User: The target is bacteriohemerythrin from Bacteroidia: MTIEWNEKFSVSNTAIDAEHKSLFDALNSFYQGVQSGASNESLAALLTKLADYAATHFRSEEIFMKKIGFPELDRHKQEHQAFAEKIGGFLESYNSGKAPASFEVTHFIMDWIVNHIKREDMKYAKFSQGR
The starting nanobody, numbered sequentially along its chain, is: QVQLQESGGGLVQAGGSLRLSCTTSGLDDDDATLSWFRQAPGEEREFVGAIMVEFDLTDYADSVKGRFTISRDNAKNTFYLQMNSLKTEDTAVYYCAARRFGSPIFRSEKYYWGQGTQVTVSS

Structure prediction before any mutation:
Amino acid sequence: MTIEWNEKFSVSNTAIDAEHKSLFDALNSFYQGVQSGASNESLAALLTKLADYAATHFRSEEIFMKKIGFPELDRHKQEHQAFAEKIGGFLESYNSGKAPASFEVTHFIMDWIVNHIKREDMKYAKFSQGR
Amino acid sequence: QVQLQESGGGLVQAGGSLRLSCTTSGLDDDDATLSWFRQAPGEEREFVGAIMVEFDLTDYADSVKGRFTISRDNAKNTFYLQMNSLKTEDTAVYYCAARRFGSPIFRSEKYYWGQGTQVTVSS
């Protein structure tokens, strides 16, 4: 079972769309680890990779939003910061041996990415096109 | 407002089957994660399974994998838990739940809960 990027997620920016596709790939790798019963060490490593990829991607988005003068940039950055904090909490749980319910980690990340792209990222996409 | 209502609980013999229903209202349509949880007396509520509507993906707790199936009827705002090969340890109050969506600030992830329906599996 896989989570696949499709045209509904396009923000009409080829570089950002490619980064979104790679973010879905990282989520799928974590999900496959959960489904295969990977160790807490392995899941923490996959989640760290996802977190690192997300951080790089968030910087790209924030640079783009600044470049175009997107008026809600600060609020959008708050969404990015809140995600990073939540992922850090999940990582701490894996590393402390108090493993979270891994399906909840997967479901949170999936729900966040889907809603963030479709609702929040679309705002800067529409703003960029209306300039 | 979001509202959820379970139905279909009851008494069933071990090895038997039962289908629970959850009727939903007030959800934003295509971004919902719809879940089933259960709680036995004196225990914490535990995850049973979920459907992530955007991708039509289902996920299950290990204890019920292969025995329980989630499905939904898009036209009726209803999702189901089909429970097969029931065991006495499946005895619990079953809750349907929906995850909150659409907030630009996700600081507090919150489930909306149904009132629960009792499932009792006798030996």

Expert: Every structure and binding effect here is a computer prediction, not a measurement.

User: What verdict would you give the nanobody swaps M52→F + P104→S?

Expert: Neutral; predicted binding is about flat. In CDR2, F52 lies against target H107 and M110 just as methionine does. In CDR3, P104 only grazes the target, whereas S104 hydrogen-bonds to target E79. Those bonds bring no net benefit, so the starting sequence remains the working design.

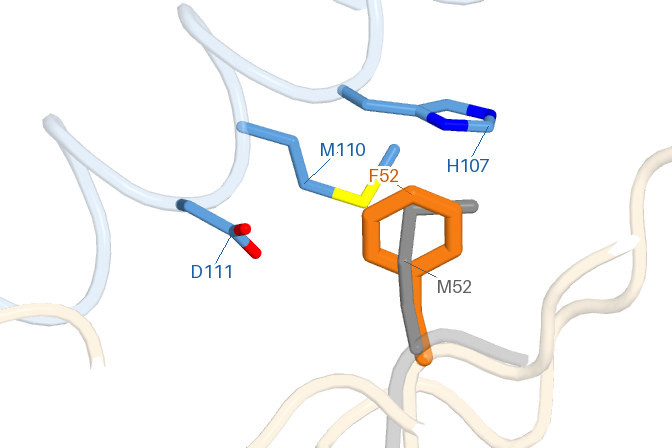
M52→F beside target H107, M110 and D111, with the old side chain gray, the new one orange and target residues blue. Each close-up shows one of several predicted models, with close polar atoms joined by dashes; the text follows the consensus of the predictions, so the two can differ.

User: Is the binder improved by M52→F + E54→W?

Expert: It appears so in the predictions. In CDR2, E54 forms salt bridges with target K8 and K118. W54 instead rests against target K8, F9, V114, I117 and K118 and hydrogen-bonds to K8 through its backbone, while F52 adds target M1. Burying nonpolar surface may be worth more here than pairing charges, though neither swap is tested alone. Both enter the working design.

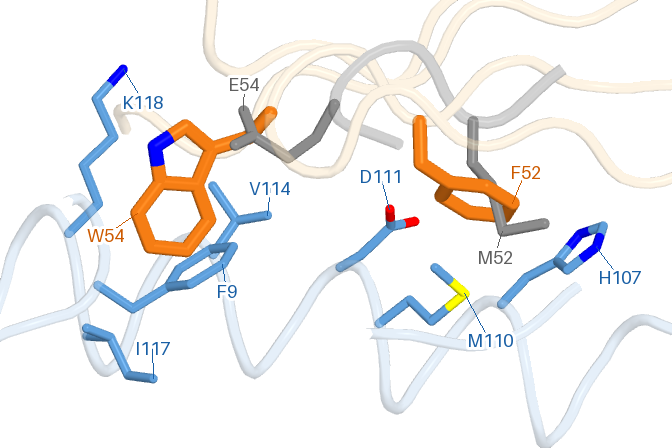
E54→W and M52→F among target F9, H107, M110, V114, I117 and K118.

User: Does F52→W + W54→S make it a weaker binder?

Expert: Yes, it is predicted to be weaker. W52 keeps target H107 and M110 and adds a hydrogen bond to D111, but little S54 reaches only target V114. The lost coverage plausibly outweighs the new bond. The working design keeps F52 and W54.

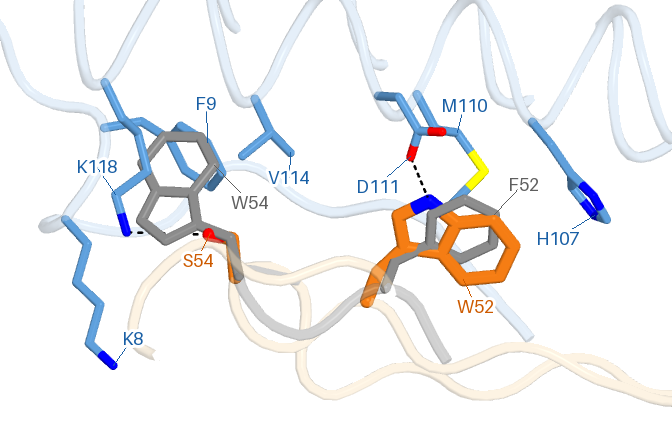
W54→S and F52→W near target K8, F9, H107, M110, D111 and V114.

User: Label T33→L + F101→L as gain, loss or neutral for binding.

Expert: A predicted loss. T33 in CDR1 hydrogen-bonds to target D111, which a leucine side chain cannot do, and L33 only brushes target H107. In CDR3, L101 keeps target D111 and adds V114, while the backbone bond to target R119 passes to binder G102. Losing the threonine hydroxyl is one possible cause. Neither swap is kept.

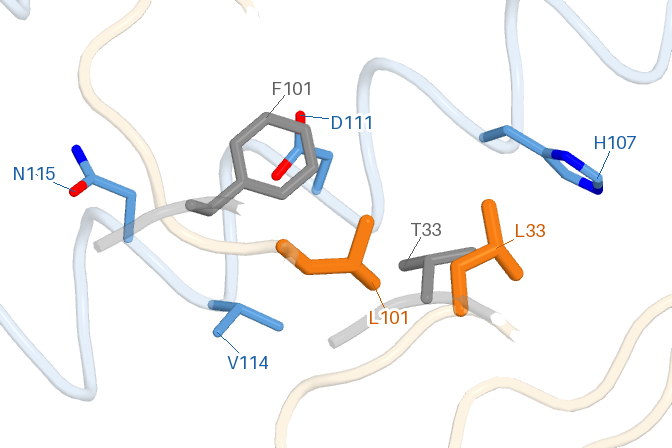
F101→L and T33→L beside target H107, D111, V114 and N115.

User: What is your verdict on W54→M + F101→I?

Expert: Unfavourable; computed binding goes down. M54 still meets target F9, V114 and K118 but lets go of K8 and I117. I101 contacts target D111, V114 and N115 without the backbone bond to R119, and binder D30 loses its salt bridge to target K118. A flexible methionine may fill the site less well than a broad ring. The working design stands.

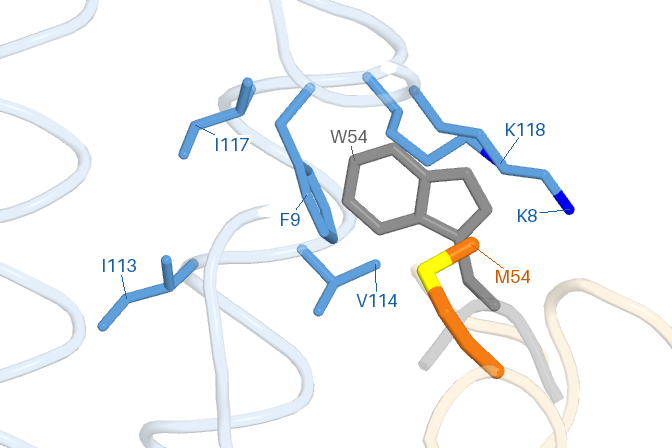
W54→M near target K8, F9, V114, I117 and K118.

User: Does F55→W improve the binder?

Expert: It appears so; predicted binding rises. F55 in CDR2 sits in a hydrophobic patch made of target I3, F9, M110, I113 and V114. W55 keeps all of these, extends to target F24 and hydrogen-bonds to the backbone of M110. Tryptophan offers both a larger ring and an NH donor, which probably explains the gain despite lost contacts at binder F52 and W54. This swap comes alone, so it earns the credit, and it joins the working design.

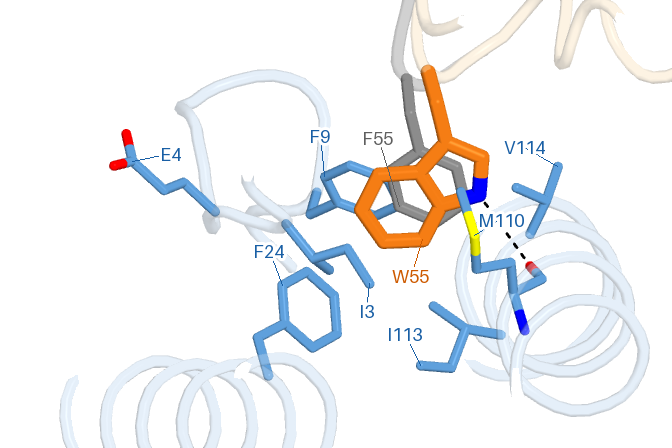
F55→W among target I3, F9, F24, M110, I113 and V114.

User: Does F52→L + R99→Y weaken binding?

Expert: Yes, it is predicted to be far weaker. In the working design, F52 lies against target H107 and M110, while R99 in CDR3 forms a salt bridge with target D111 and hydrogen-bonds to the H107 backbone. The variant cannot be placed reliably on the target, so its contacts are unknown. Tyrosine's lack of a positive charge may matter, but so may the smaller leucine. Both swaps are dropped.

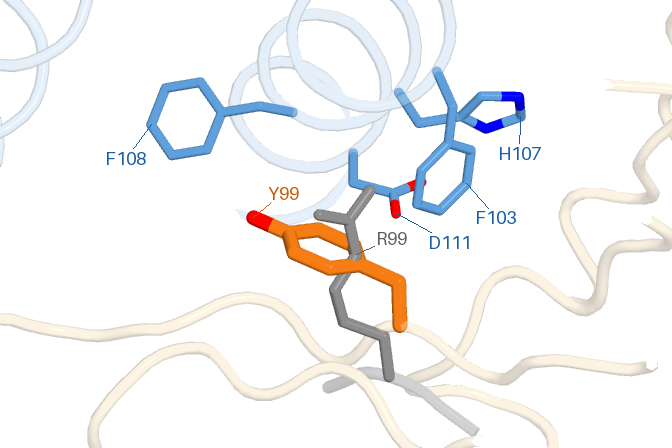
R99→Y near target F103, H107, F108 and D111.

User: Is D29→V + T58→L a gain, a loss or neutral?

Expert: A loss, as modelled. D29 in CDR1 pairs with the charge of target R119, and T58 in CDR2 skims target M1. Neither replacement holds a lasting contact, and binder E109 loses its salt bridge to target K86. The step seems to give up charge pairing for little in return, so it is not carried forward.

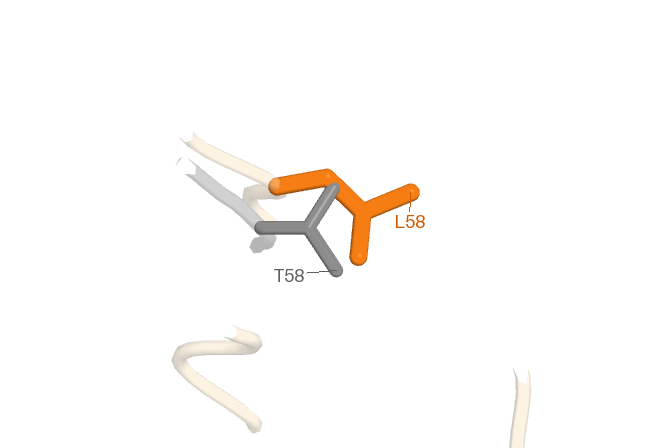
T58→L, with no target residue close enough to be drawn.

User: How would you judge W54→E + F101→P?

Expert: Unfavourable; predicted binding drops. E54 regains its salt bridges to target K8 and K118 and hydrogen-bonds to N6, but leaves V114. P101 trades target D111 and W112 for V114 while keeping N115. Binder W55 also loses target F9, I113 and its bond to the M110 backbone, so the new polar contacts may not repay a disturbed hydrophobic patch. The working design is unchanged.

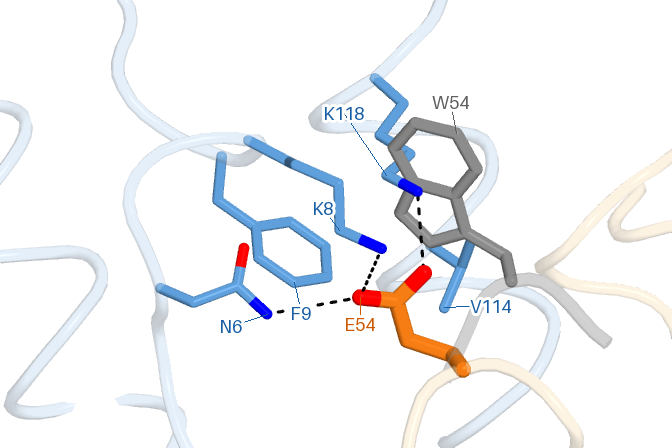
W54→E beside target N6, K8, F9, V114 and K118.

User: Is the binder improved by L57→F + F101→P?

Expert: It appears so; modelled binding is stronger. L57 in CDR2 touches target M1 and I3, whereas F57 also spreads over T2, Y31 and M110. P101 again rests on target V114 and N115, and binder S103, P104 and I105 pick up target E79, F108 and Q78, respectively. The wider ring may fill space while proline reshapes CDR3, but this step cannot separate their effects. Both enter the working design.

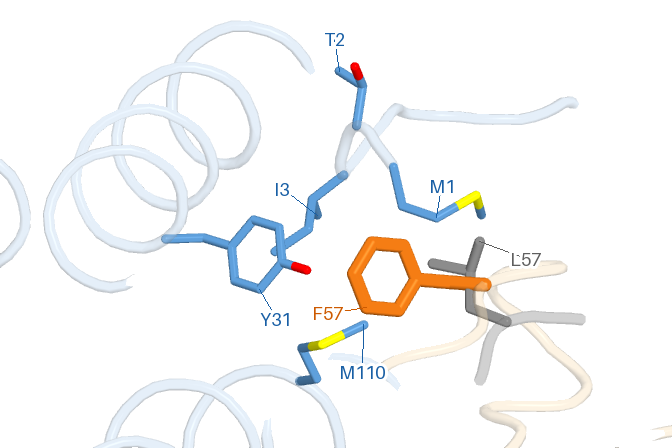
L57→F near target M1, T2, I3, Y31 and M110.

User: Does F57→V + G102→N make it a weaker binder?

Expert: Yes, weaker by prediction. V57 retains only target M1, giving up T2, I3, Y31 and M110. In CDR3, N102 makes only glancing contact with the target, much like glycine. Valine is probably too short to span the surface the ring covers. Neither swap stays.

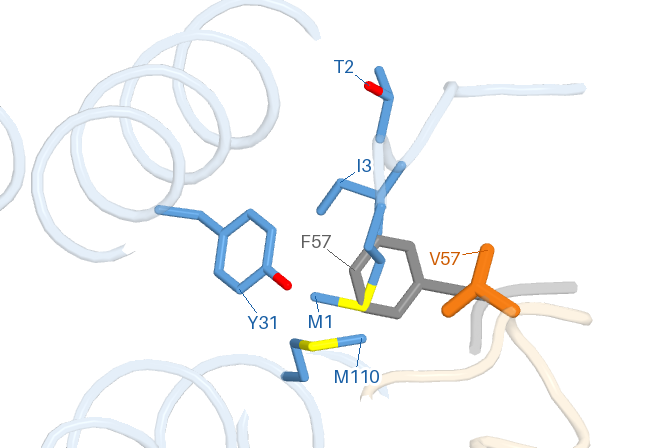
F57→V beside target M1, T2, I3, Y31 and M110.

User: Label F52→L + P101→F as gain, loss or neutral.

Expert: A large predicted loss. L52 still touches target H107 and M110, and F101 keeps target V114 while exchanging N115 for D111. Elsewhere, binder D29 loses its salt bridge to target R119, W54 its backbone bond to target K8, and F57 its contact with target T2. The local contacts do not explain so large a drop, though the scattered losses suggest a shifted fit. The working design keeps F52 and P101.

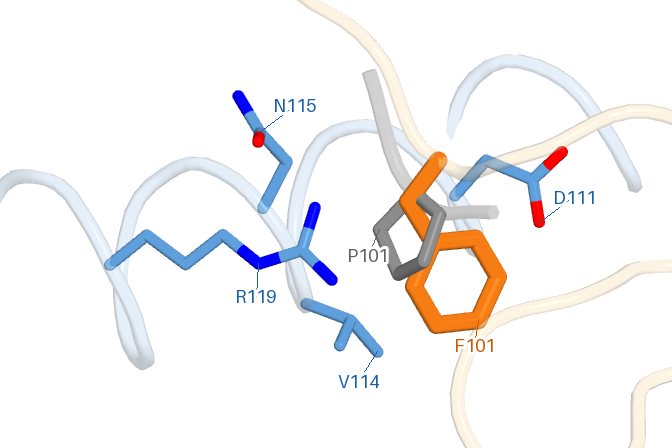
P101→F near target D111, V114, N115 and R119.

User: What verdict would you give W55→F + F106→Y?

Expert: Unfavourable; binding is expected to fall. F55 touches the same hydrophobic residues as tryptophan but cannot donate the hydrogen bond to target M110's backbone. In CDR3, F106 leans on target R75 and E79, which Y106 hardly reaches. Either change could contribute, and the result agrees with the earlier step favouring W55 alone. Both are set aside.

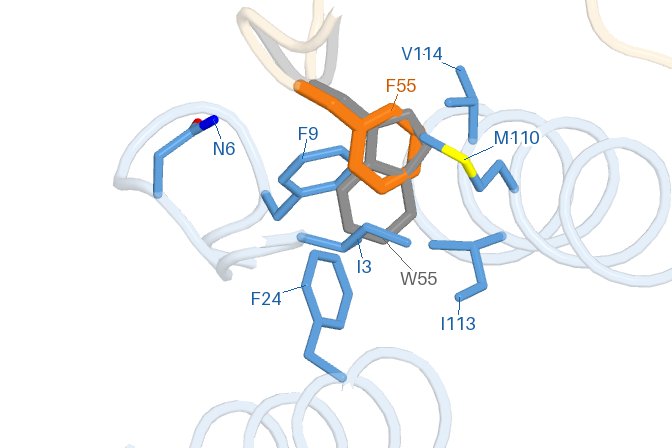
W55→F among target I3, F9, F24, M110, I113 and V114.

User: Does F57→I improve the binder?

Expert: It appears not; predicted binding worsens sharply. I57 holds target I3 and M110 but loses M1, T2 and Y31. As the only swap, it shows that being hydrophobic is not enough here. Leucine, valine and isoleucine each cover just part of this surface, suggesting that it takes a flat ring's reach. F57 stays.

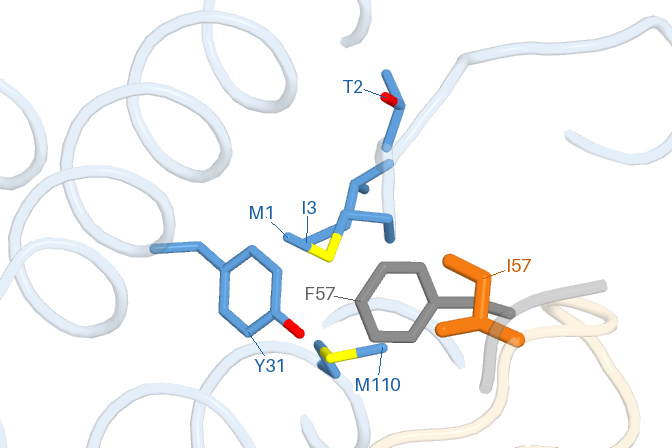
F57→I near target M1, T2, I3, Y31 and M110.

User: Does D29→W + D59→Q weaken binding?

Expert: Yes, computed binding is far weaker. D29 forms a salt bridge with target R119, and D59 in CDR2 hydrogen-bonds to target Y31 and H107. No trustworthy bound arrangement emerges for the variant, so new contacts cannot be read. Replacing both carboxylates with larger, neutral side chains may break those links, but neither swap can be blamed alone. Neither is kept.

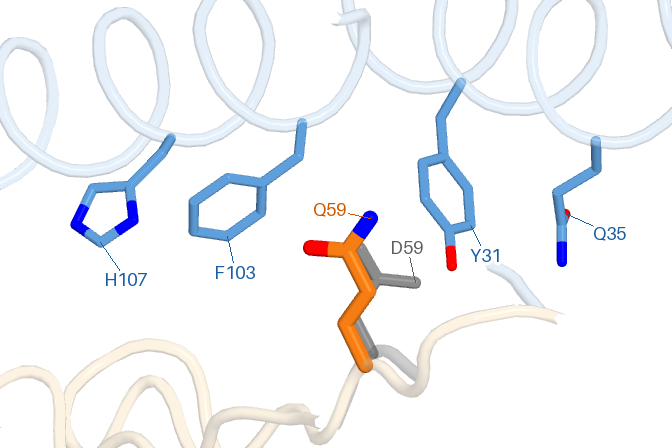
D59→Q beside target Y31, Q35, F103 and H107.

User: Which design is best overall, and what does this target want?

Expert: The best carries M52→F + E54→W + F55→W + L57→F + F101→P. It is predicted to bind far better than the start, with a confidently modelled interface. Its sequence is: QVQLQESGGGLVQAGGSLRLSCTTSGLDDDDATLSWFRQAPGEEREFVGAIFVWWDFTDYADSVKGRFTISRDNAKNTFYLQMNSLKTEDTAVYYCAARRPGSPIFRSEKYYWGQGTQVTVSS

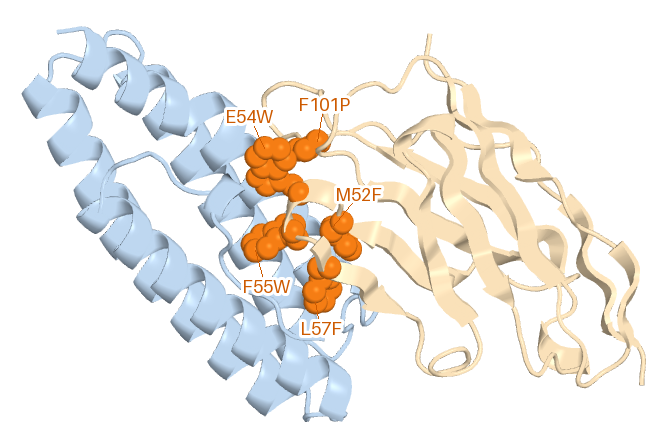
The whole final complex, with the target pale blue, the binder pale orange and side chains that differ from the start as orange spheres.

The predictions favour a broad aromatic face on CDR2. Single swaps give the clearest support to W55, which fills the patch around target F9, F24 and I113 and bonds to the M110 backbone, and to F57, which spans the target's N-terminus and Y31. Paired swaps also favour W54 over target F9, V114 and the nearby lysines, F52 against target H107 and M110, and, alongside F57, a compact P101 against target V114 and N115.

Around that face, the predictions favour keeping matched polar partners: binder D29, D30 and D31 opposite target K118 and R119, T33 and R99 at target D111, and D59 at target Y31 and H107. They argue against smaller side chains at binder positions 52, 54, 55 and 57, and against exchanging those polar partners for hydrophobic bulk. Extra hydrogen bonds or salt bridges do not guarantee better predicted binding, especially when aromatic coverage is lost.